Shaping a nanobody against a penicillinase repressor

How can a binder cover oily side chains without stranding the charged groups beside them? That is the problem posed by this site on the penicillinase repressor of Pedobacter sp. BMA, where helices and loops mix aromatic and aliphatic residues with lysines and acids. Burying nonpolar surface generally pays, while taking water away from a polar group costs energy unless a new partner replaces it.

The target sequence, which may be one domain of the protein: MLKNKFNRIEMQILEALWIQENLLSRDILENVNSSKIAYSTLSMSLRLLENKGFISHRKVNNAFHYYAILKKEDYLVSLIKGILDGHFSSNQDELINYIH

The starting nanobody (VHH): QVQLVESGGGSAQPGGSLRLSCAVSGSISSNIVFGWFRQAPGKQRELVARISSLLGKINYADSVKGRFTISRDNGWNTVYLQSNSLKPEDSAVYYCNVLSFGTGSGEIDAYWGQGTQVTVSS

Structure prediction before any mutation:
Amino acid sequence: MLKNKFNRIEMQILEALWIQENLLSRDILENVNSSKIAYSTLSMSLRLLENKGFISHRKVNNAFHYYAILKKEDYLVSLIKGILDGHFSSNQDELINYIH
Amino acid sequence: QVQLVESGGGSAQPGGSLRLSCAVSGSISSNIVFGWFRQAPGKQRELVARISSLLGKINYADSVKGRFTISRDNGWNTVYLQSNSLKPEDSAVYYCNVLSFGTGSGEIDAYWGQGTQVTVSS
Repeated sequence: MLKNKFNRIEMQILEALWIQENLLSRDILENVNSSKIAYSTLSMSLRLLENKGFISHRKVNNAFHYYAILKKEDYLVSLIKGILDGHFSSNQDELINYIH
Repeated sequence: QVQLVESGGGSAQPGGSLRLSCAVSGSISSNIVFGWFRQAPGKQRELVARISSLLGKINYADSVKGRFTISRDNGWNTVYLQSNSLKPEDSAVYYCNVLSFGTGSGEIDAYWGQGTQVTVSS
């Protein structure tokens, strides 16, 4: 139904790159709990995210180092904005009070 | 349904300037991130500049910082890249990208333009 929502692997990739920029594929695989996915599955997910413009890479010492184009704050603020507008009449104080 | 059309490319001398435009048509969210990317022959596509509508944040690649400026019109119908002090290494196809964020659901749609060529003579 929701066409462009991130799946679990895609979110784990982004979260790893939000913590540390310039990660190798192997470093990302370790952060994505490598015991559960093959390297080929990670490689395909990286390719798809890059084609959509959510991540990119630079070549350093003949290896690709990835970084996030989609910034954590842009993504999370977008989600919070939706909650505020949908359930709190765009009132930040109401949301803050609710979660205390 | 969303379409992005880049324009303003062309040839320039070193030290010259070009102003790239990206016209957006169709319905997009009020929460968006515009990006300018570029790709030279034989190289990977790289981010040049980005601007967020919700946070108002702007980021540049180190290679263009101080020389390029991203901006937009008030309605977010057109995004610009003012490219000053051009160098031969700025030669590439420049692409416009829009990330459109859905309300509260984690939905993100990505749209790409077809590109405009920038050539800076050596």

All structures and effects on binding described here are computed predictions, not laboratory measurements. Residues are numbered sequentially along each chain, not by an antibody scheme, and CDR1, CDR2 and CDR3 are the nanobody's variable loops. Each candidate is built from and compared with the current lead, the best design so far.

Q: What happens with S52M + E107H, in the binder's CDR2 and CDR3?

A: The pair is predicted to impair binding. A small hydroxyl side chain becomes long and nonpolar, and an acid becomes an imidazole ring. Neither this candidate nor the starting design can be placed reliably on the target, so contacts offer no explanation. The starting design remains the current lead.

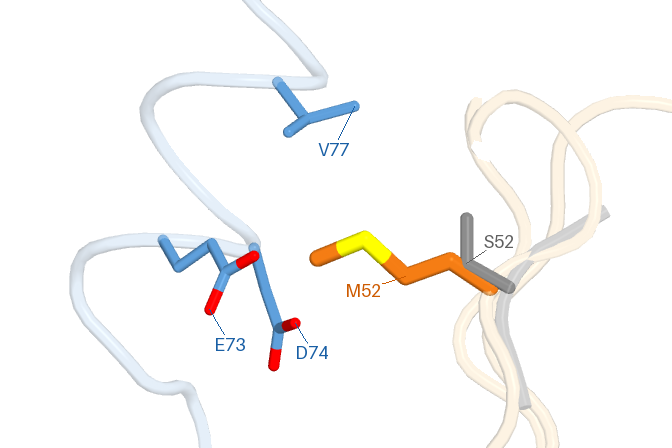
S52M near target E73, D74 and V77, with the old binder laid onto the new pose, the old side chain gray, the new one orange and target residues blue. Throughout, dashed lines are the polar contacts of just the one model drawn; the text follows the consensus of the predictions, so the two can differ.

Q: What about L54I in CDR2?

A: Predicted affinity increases. The binder now takes up a defined position, with I54 against target helix residues D74 and V77. Isoleucine is the same size as leucine but branches closer to the backbone, a shape that may fit this helix surface better. L54I is carried forward in the current lead.

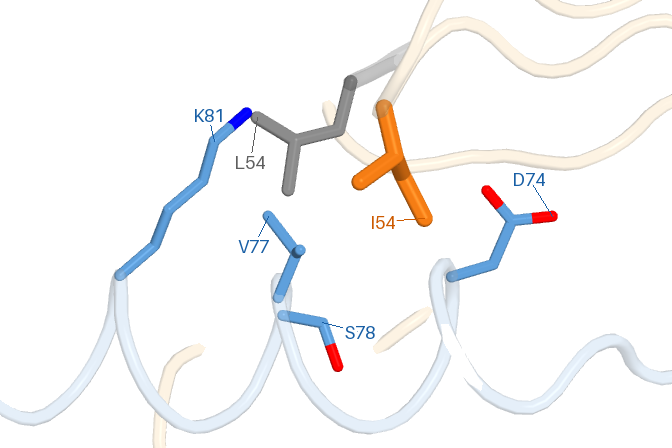
L54I with target D74, V77, S78 and K81.

Q: How does D109A in CDR3 fare?

A: It is a far poorer predicted binder. Binder D109 has no consistent partner on the target, yet with alanine the placement becomes uncertain. Direct contacts do not explain this. The acid may support the loop's shape or complement the target's lysine-rich N-terminus. D109 stays.

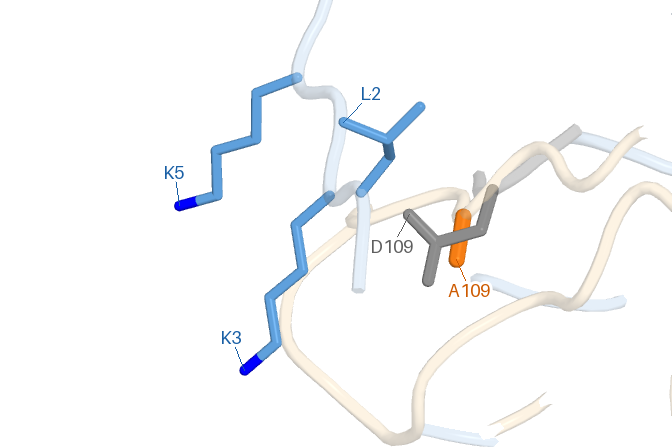
D109A with target L2, K3 and K5.

Q: What follows from S52T + S105T, in CDR2 and CDR3?

A: The modelled interaction gets weaker. In the current lead, binder S52 hydrogen-bonds to target D74, while binder S105 grazes target K5 and L79. With a methyl group added to each, no dependable arrangement emerges. Either substitution could be responsible, and both are dropped.

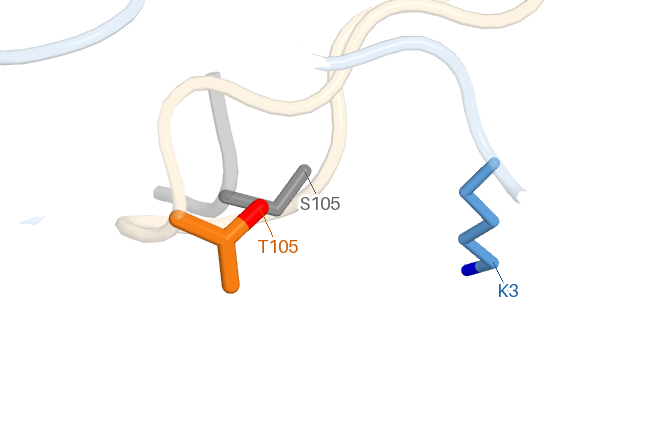
S105T with target K3.

Q: And S52T by itself?

A: Predicted affinity decreases. The hydrogen bond to target D74 fades to a glancing contact. Binder V33 gains packing against that aspartate, but binder R50, I54 and I108 lose theirs against target K71, D74 and L70, respectively. Threonine still has a hydroxyl, so its branch probably disturbs the local geometry. Serine stays.

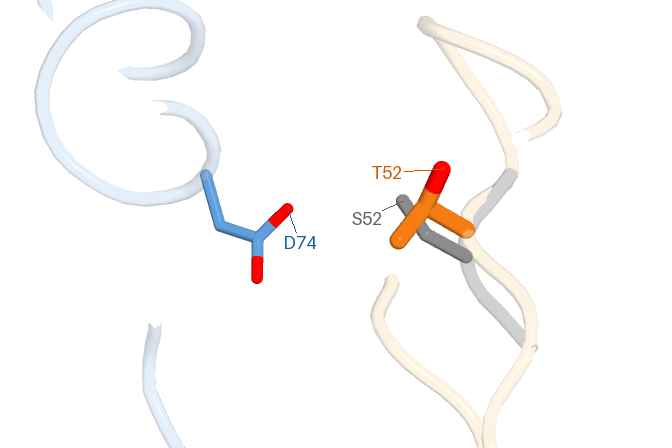
S52T with target D74.

Q: What does G104K do in CDR3?

A: It is predicted to impair binding. Binder G104 skims target S78 and G82, and with lysine the complex is no longer well defined. There may be little room beside this helix, or the loop may need glycine's backbone freedom. The current lead is unchanged.

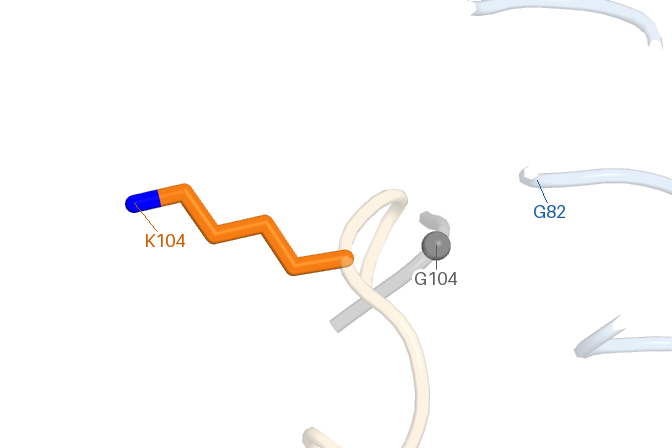
G104K with target G82.

Q: A little further along the loop, what comes of G106R?

A: The candidate is a poorer predicted binder. Binder G106 lies lightly against target N4, K5, Y75 and L79, whereas the arginine version finds no reliable position. A bulky cation may be awkward so near a target lysine, and it is not kept.

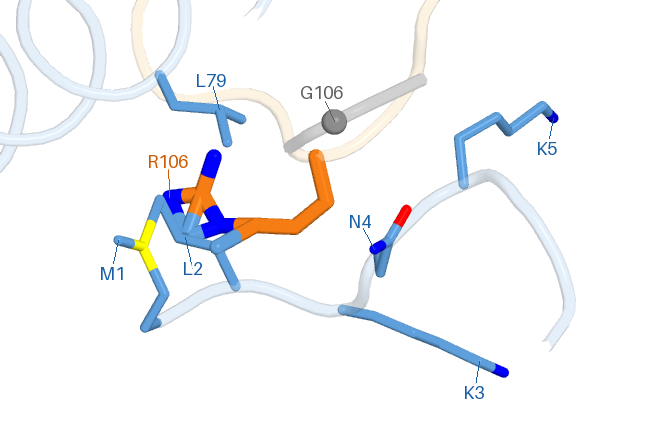
G106R with target M1 through K5 and L79.

Q: How does the binder respond to N31K + S105T, in CDR1 and CDR3?

A: Predicted affinity decreases. Binder position 31 loses its faint contact with target K81, perhaps through charge repulsion, and T105 brushes only target K5. New packing appears, including framework Q44 and L47 on target F64 and Y67, but the losses include the backbone hydrogen bond from binder R45 to target S56. Neither substitution can be singled out, and neither is retained.

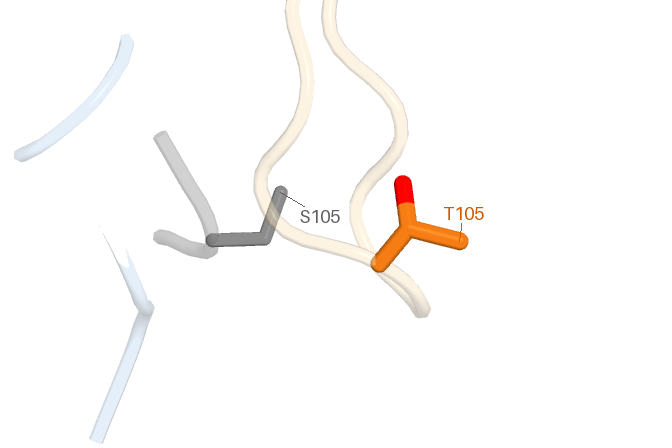
S105T with the old binder laid onto the new pose and no target residue near enough to draw.

Q: What is the effect of R50M + D109W, in CDR2 and CDR3?

A: The modelled interaction gets much weaker. Binder R50 rests against target K71 and forms a salt bridge with target D74, which neutral methionine cannot do. The candidate has no trustworthy placement and is discarded. Since replacing binder D109 alone is already costly, the lost bridge need not be the cause.

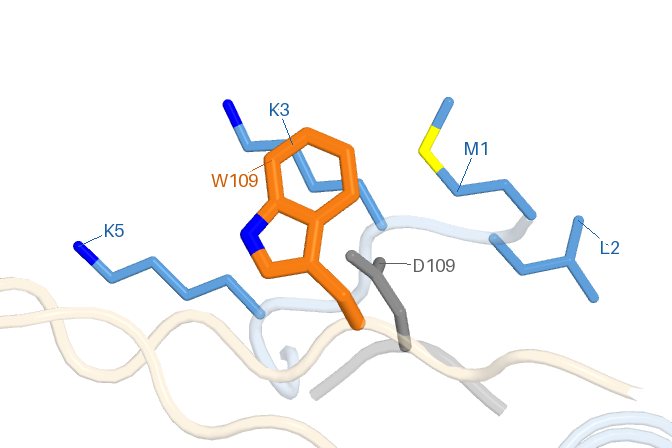
D109W with target M1, L2, K3 and K5.

Q: Where does G106K in CDR3 leave the design?

A: It is predicted to impair binding. The lysine only grazes target K5. Binder R50 gains contacts with target I69, but binder R45 loses its backbone bond to target S56, and binder F101 and I108 come away from target D74 and L70. As with arginine, size, charge or lost flexibility could be responsible. Glycine stays.

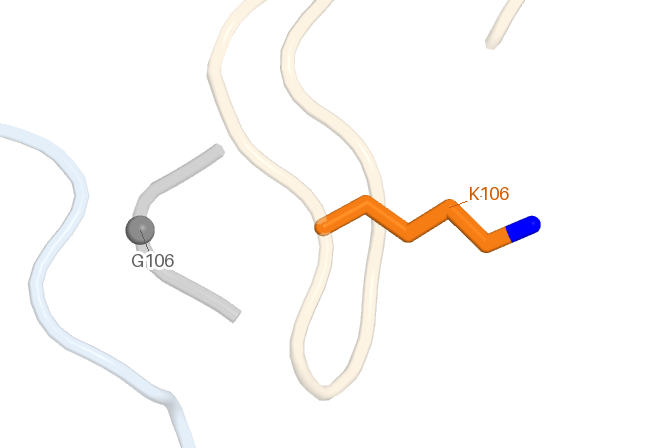
G106K with the old binder laid onto the new pose and no target residue within drawing range.

Q: What happens with L99H, near the start of CDR3?

A: Predicted affinity increases greatly. Leucine simply lies against target F54. Histidine keeps that contact, adds packing against target G53 and hydrogen-bonds to the backbone of target K52. Its ring offers both a flat face and polar nitrogens, which plausibly suits a spot where an aromatic side chain adjoins accessible backbone. The current lead now carries L54I + L99H.

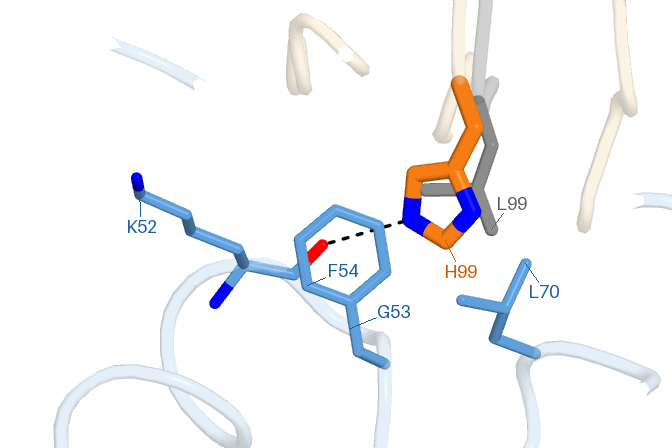
L99H with target K52, G53, F54 and L70.

Q: On this background, how does D109R in CDR3 perform?

A: It is a far poorer predicted binder. Binder D109 now touches and hydrogen-bonds to target N4, while arginine leaves the binding arrangement unresolved. Alanine is also costly here, which suggests that losing the aspartate matters more than the size of its replacement. D109 is retained.

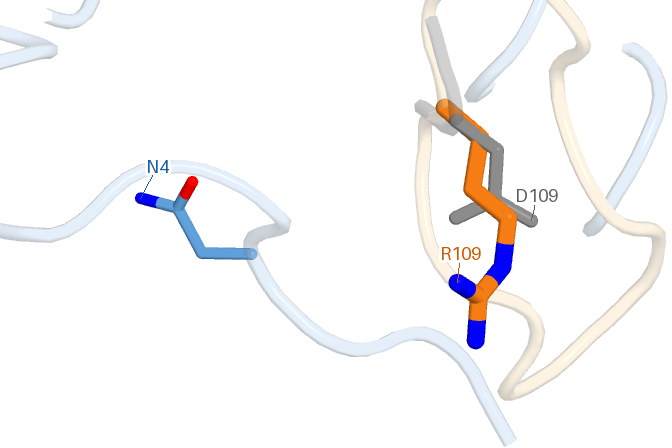
D109R with target N4.

Q: What does S52R bring to CDR2?

A: The modelled interaction gets far weaker. Arginine could in principle pair with target D74, but the serine's hydrogen bond to that residue gives way to an uncertain complex. Taken with the threonine result, this suggests a tight space suited to a small hydrogen-bond donor. The current lead stands.

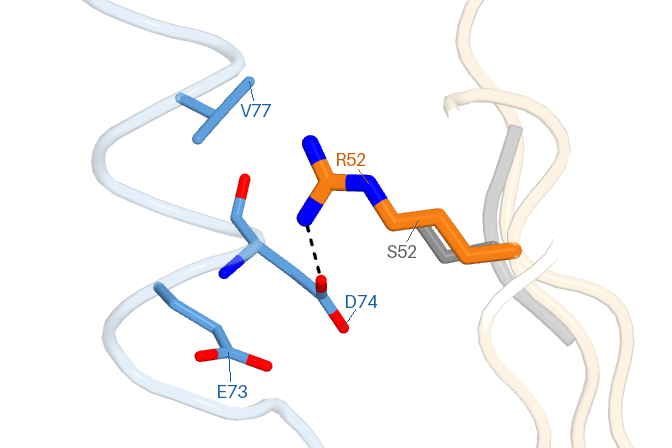
S52R with target E73, D74 and V77.

Q: What about K57R, also in CDR2?

A: Predicted affinity is about the same. Either side chain forms a salt bridge with target E73, so the two cations appear interchangeable. Elsewhere, binder F101 gains packing against target Y75, while binder I54 loses a backbone hydrogen bond to target K81. The substitution is not adopted.

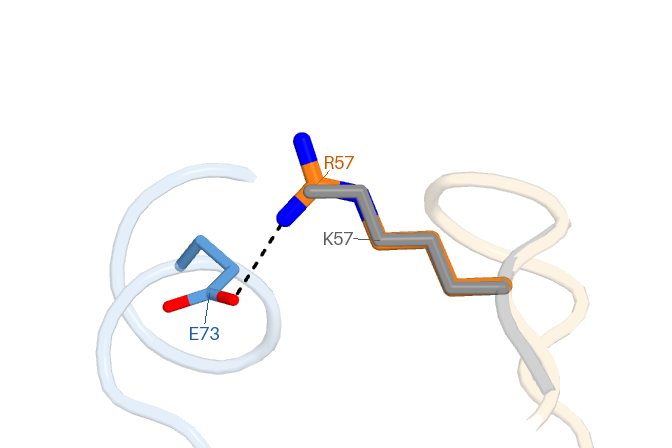
K57R with target E73.

Q: How does V33I in CDR1 turn out?

A: The modelled interaction is essentially unchanged. The larger side chain turns a light touch on target D74 into real packing, and binder L55, F101 and A110 add contacts. However, binder R50 loses packing against target K71, as does F101 against target D74. The gains and losses may cancel, and valine stays.

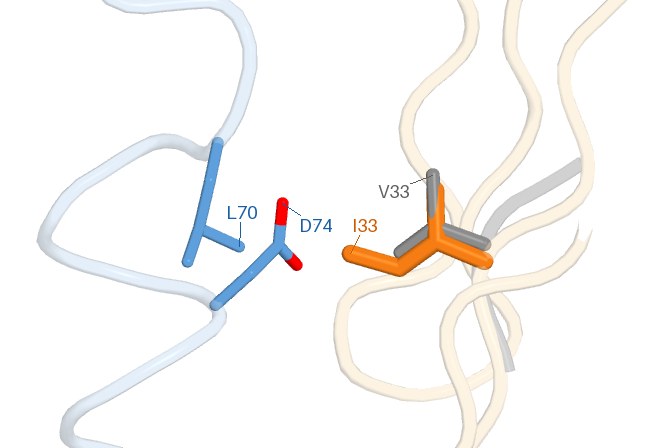
V33I with target L70 and D74.

Q: What results from S100D + I108V, both in CDR3?

A: The pair is predicted to improve binding. Binder position 100 has no lasting target contact before or after. V108 keeps the backbone-to-backbone hydrogen bond with target N4 and the packing against target F6, F54 and Y75, giving up L70. Binder F101 gains target Y75, though it also does so in the two preceding neutral candidates. Valine may fit the aromatic cluster more easily, or the added acid may suit a lysine-rich site, but the effects cannot be separated. Both join the current lead.

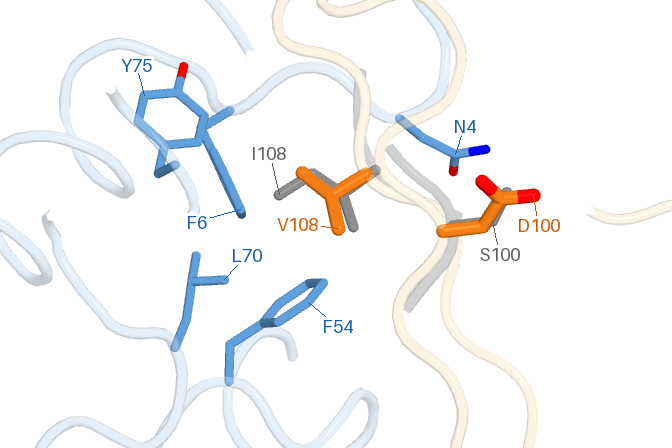
I108V and S100D with target N4, F6, F54, L70 and Y75.

Q: What is the outcome of V33L + I54R, in CDR1 and CDR2?

A: Predicted affinity decreases sharply. Binder L33 still meets target D74, but R54 lies against target K81 instead of D74 and V77. Target D74 also loses its hydrogen bond from binder S52 and its packing with binder F101. Disruption around this aspartate is a likely cause, though either substitution could drive it. Both are dropped.

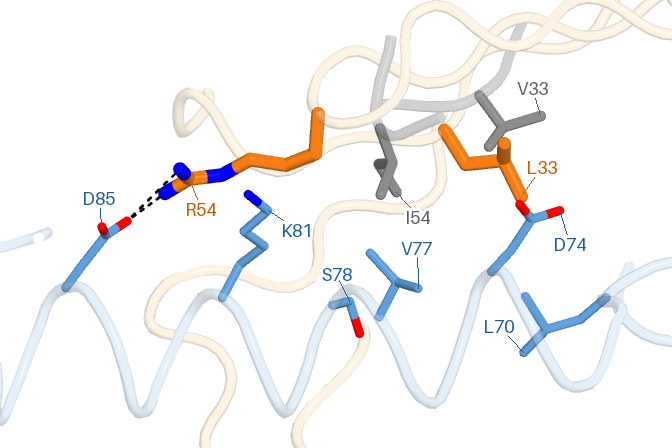
I54R and V33L with target L70, D74, V77, S78, K81 and D85.

Q: How does K57R + T103G, in CDR2 and CDR3, compare?

A: It is about as good a predicted binder as the current lead. Binder K57 now only brushes target E73, and arginine makes a salt bridge there. Binder position 103 skims target G82 with or without a side chain. Binder E107 loses its hydrogen bond to the backbone of target K3, possibly offsetting the bridge. Neither substitution is kept.

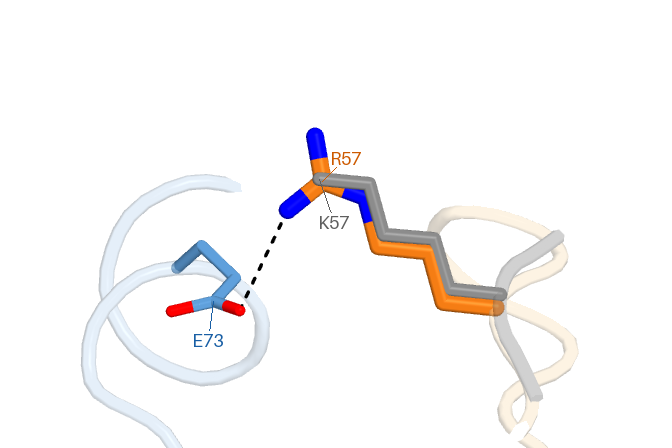
K57R with target E73.

Q: What does G104D do in CDR3?

A: It is predicted to impair binding severely. The glycine sits lightly against target S78, L79 and G82, and with aspartate the binder cannot be placed with confidence. Both a positive and a negative side chain fare badly here, which points to space or backbone shape more than charge. Glycine stays.

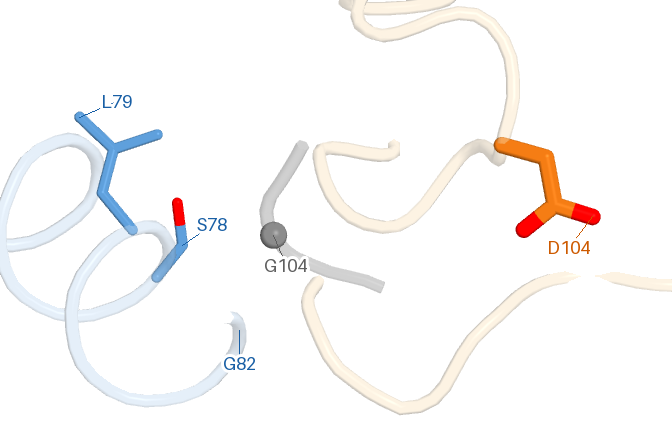
G104D laid onto the earlier design's pose, with target S78, L79 and G82.

The best design overall carries L54I + L99H + S100D + I108V. It is a far better predicted binder than the starting nanobody, although confidence in its modelled interface is only moderate.

Its sequence: QVQLVESGGGSAQPGGSLRLSCAVSGSISSNIVFGWFRQAPGKQRELVARISSILGKINYADSVKGRFTISRDNGWNTVYLQSNSLKPEDSAVYYCNVHDFGTGSGEVDAYWGQGTQVTVSS

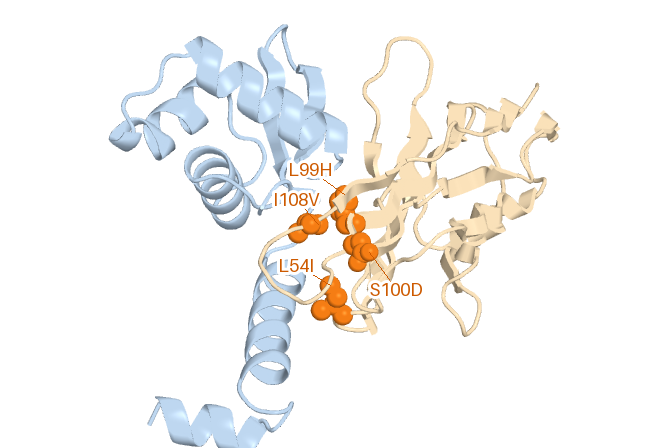
The whole final complex, with the target pale blue, the binder pale orange and the side chains that differ from the start as orange spheres.

So what does this target want from a binder? Along the helix bearing target D74, the predictions favor a close fit: binder R50 for a salt bridge to that acid, a small S52 for a hydrogen bond, and aliphatic residues at binder positions 33, 54 and 55 for packing. Isoleucine is preferred to leucine at 54, while position 33 accepts valine or isoleucine and position 57 accepts lysine or arginine.

At the target's aromatic patch of F6, F54 and Y75, the favored design packs binder H99, F101 and V108, with the histidine also bonding to the target backbone. Binder V108 is supported only in combination with D100. Binder E107, the backbone of V108 and D109 hold the target's N-terminal loop, while framework F37, Q44, R45, L47 and W112 extend the interface.

The predictions argue against enlarging binder S52, replacing D109, or putting charged side chains in place of G104 and G106. They also favor keeping R50 and I54, though each is replaced only alongside another substitution. An added contact offers little predicted benefit when existing ones are lost in exchange.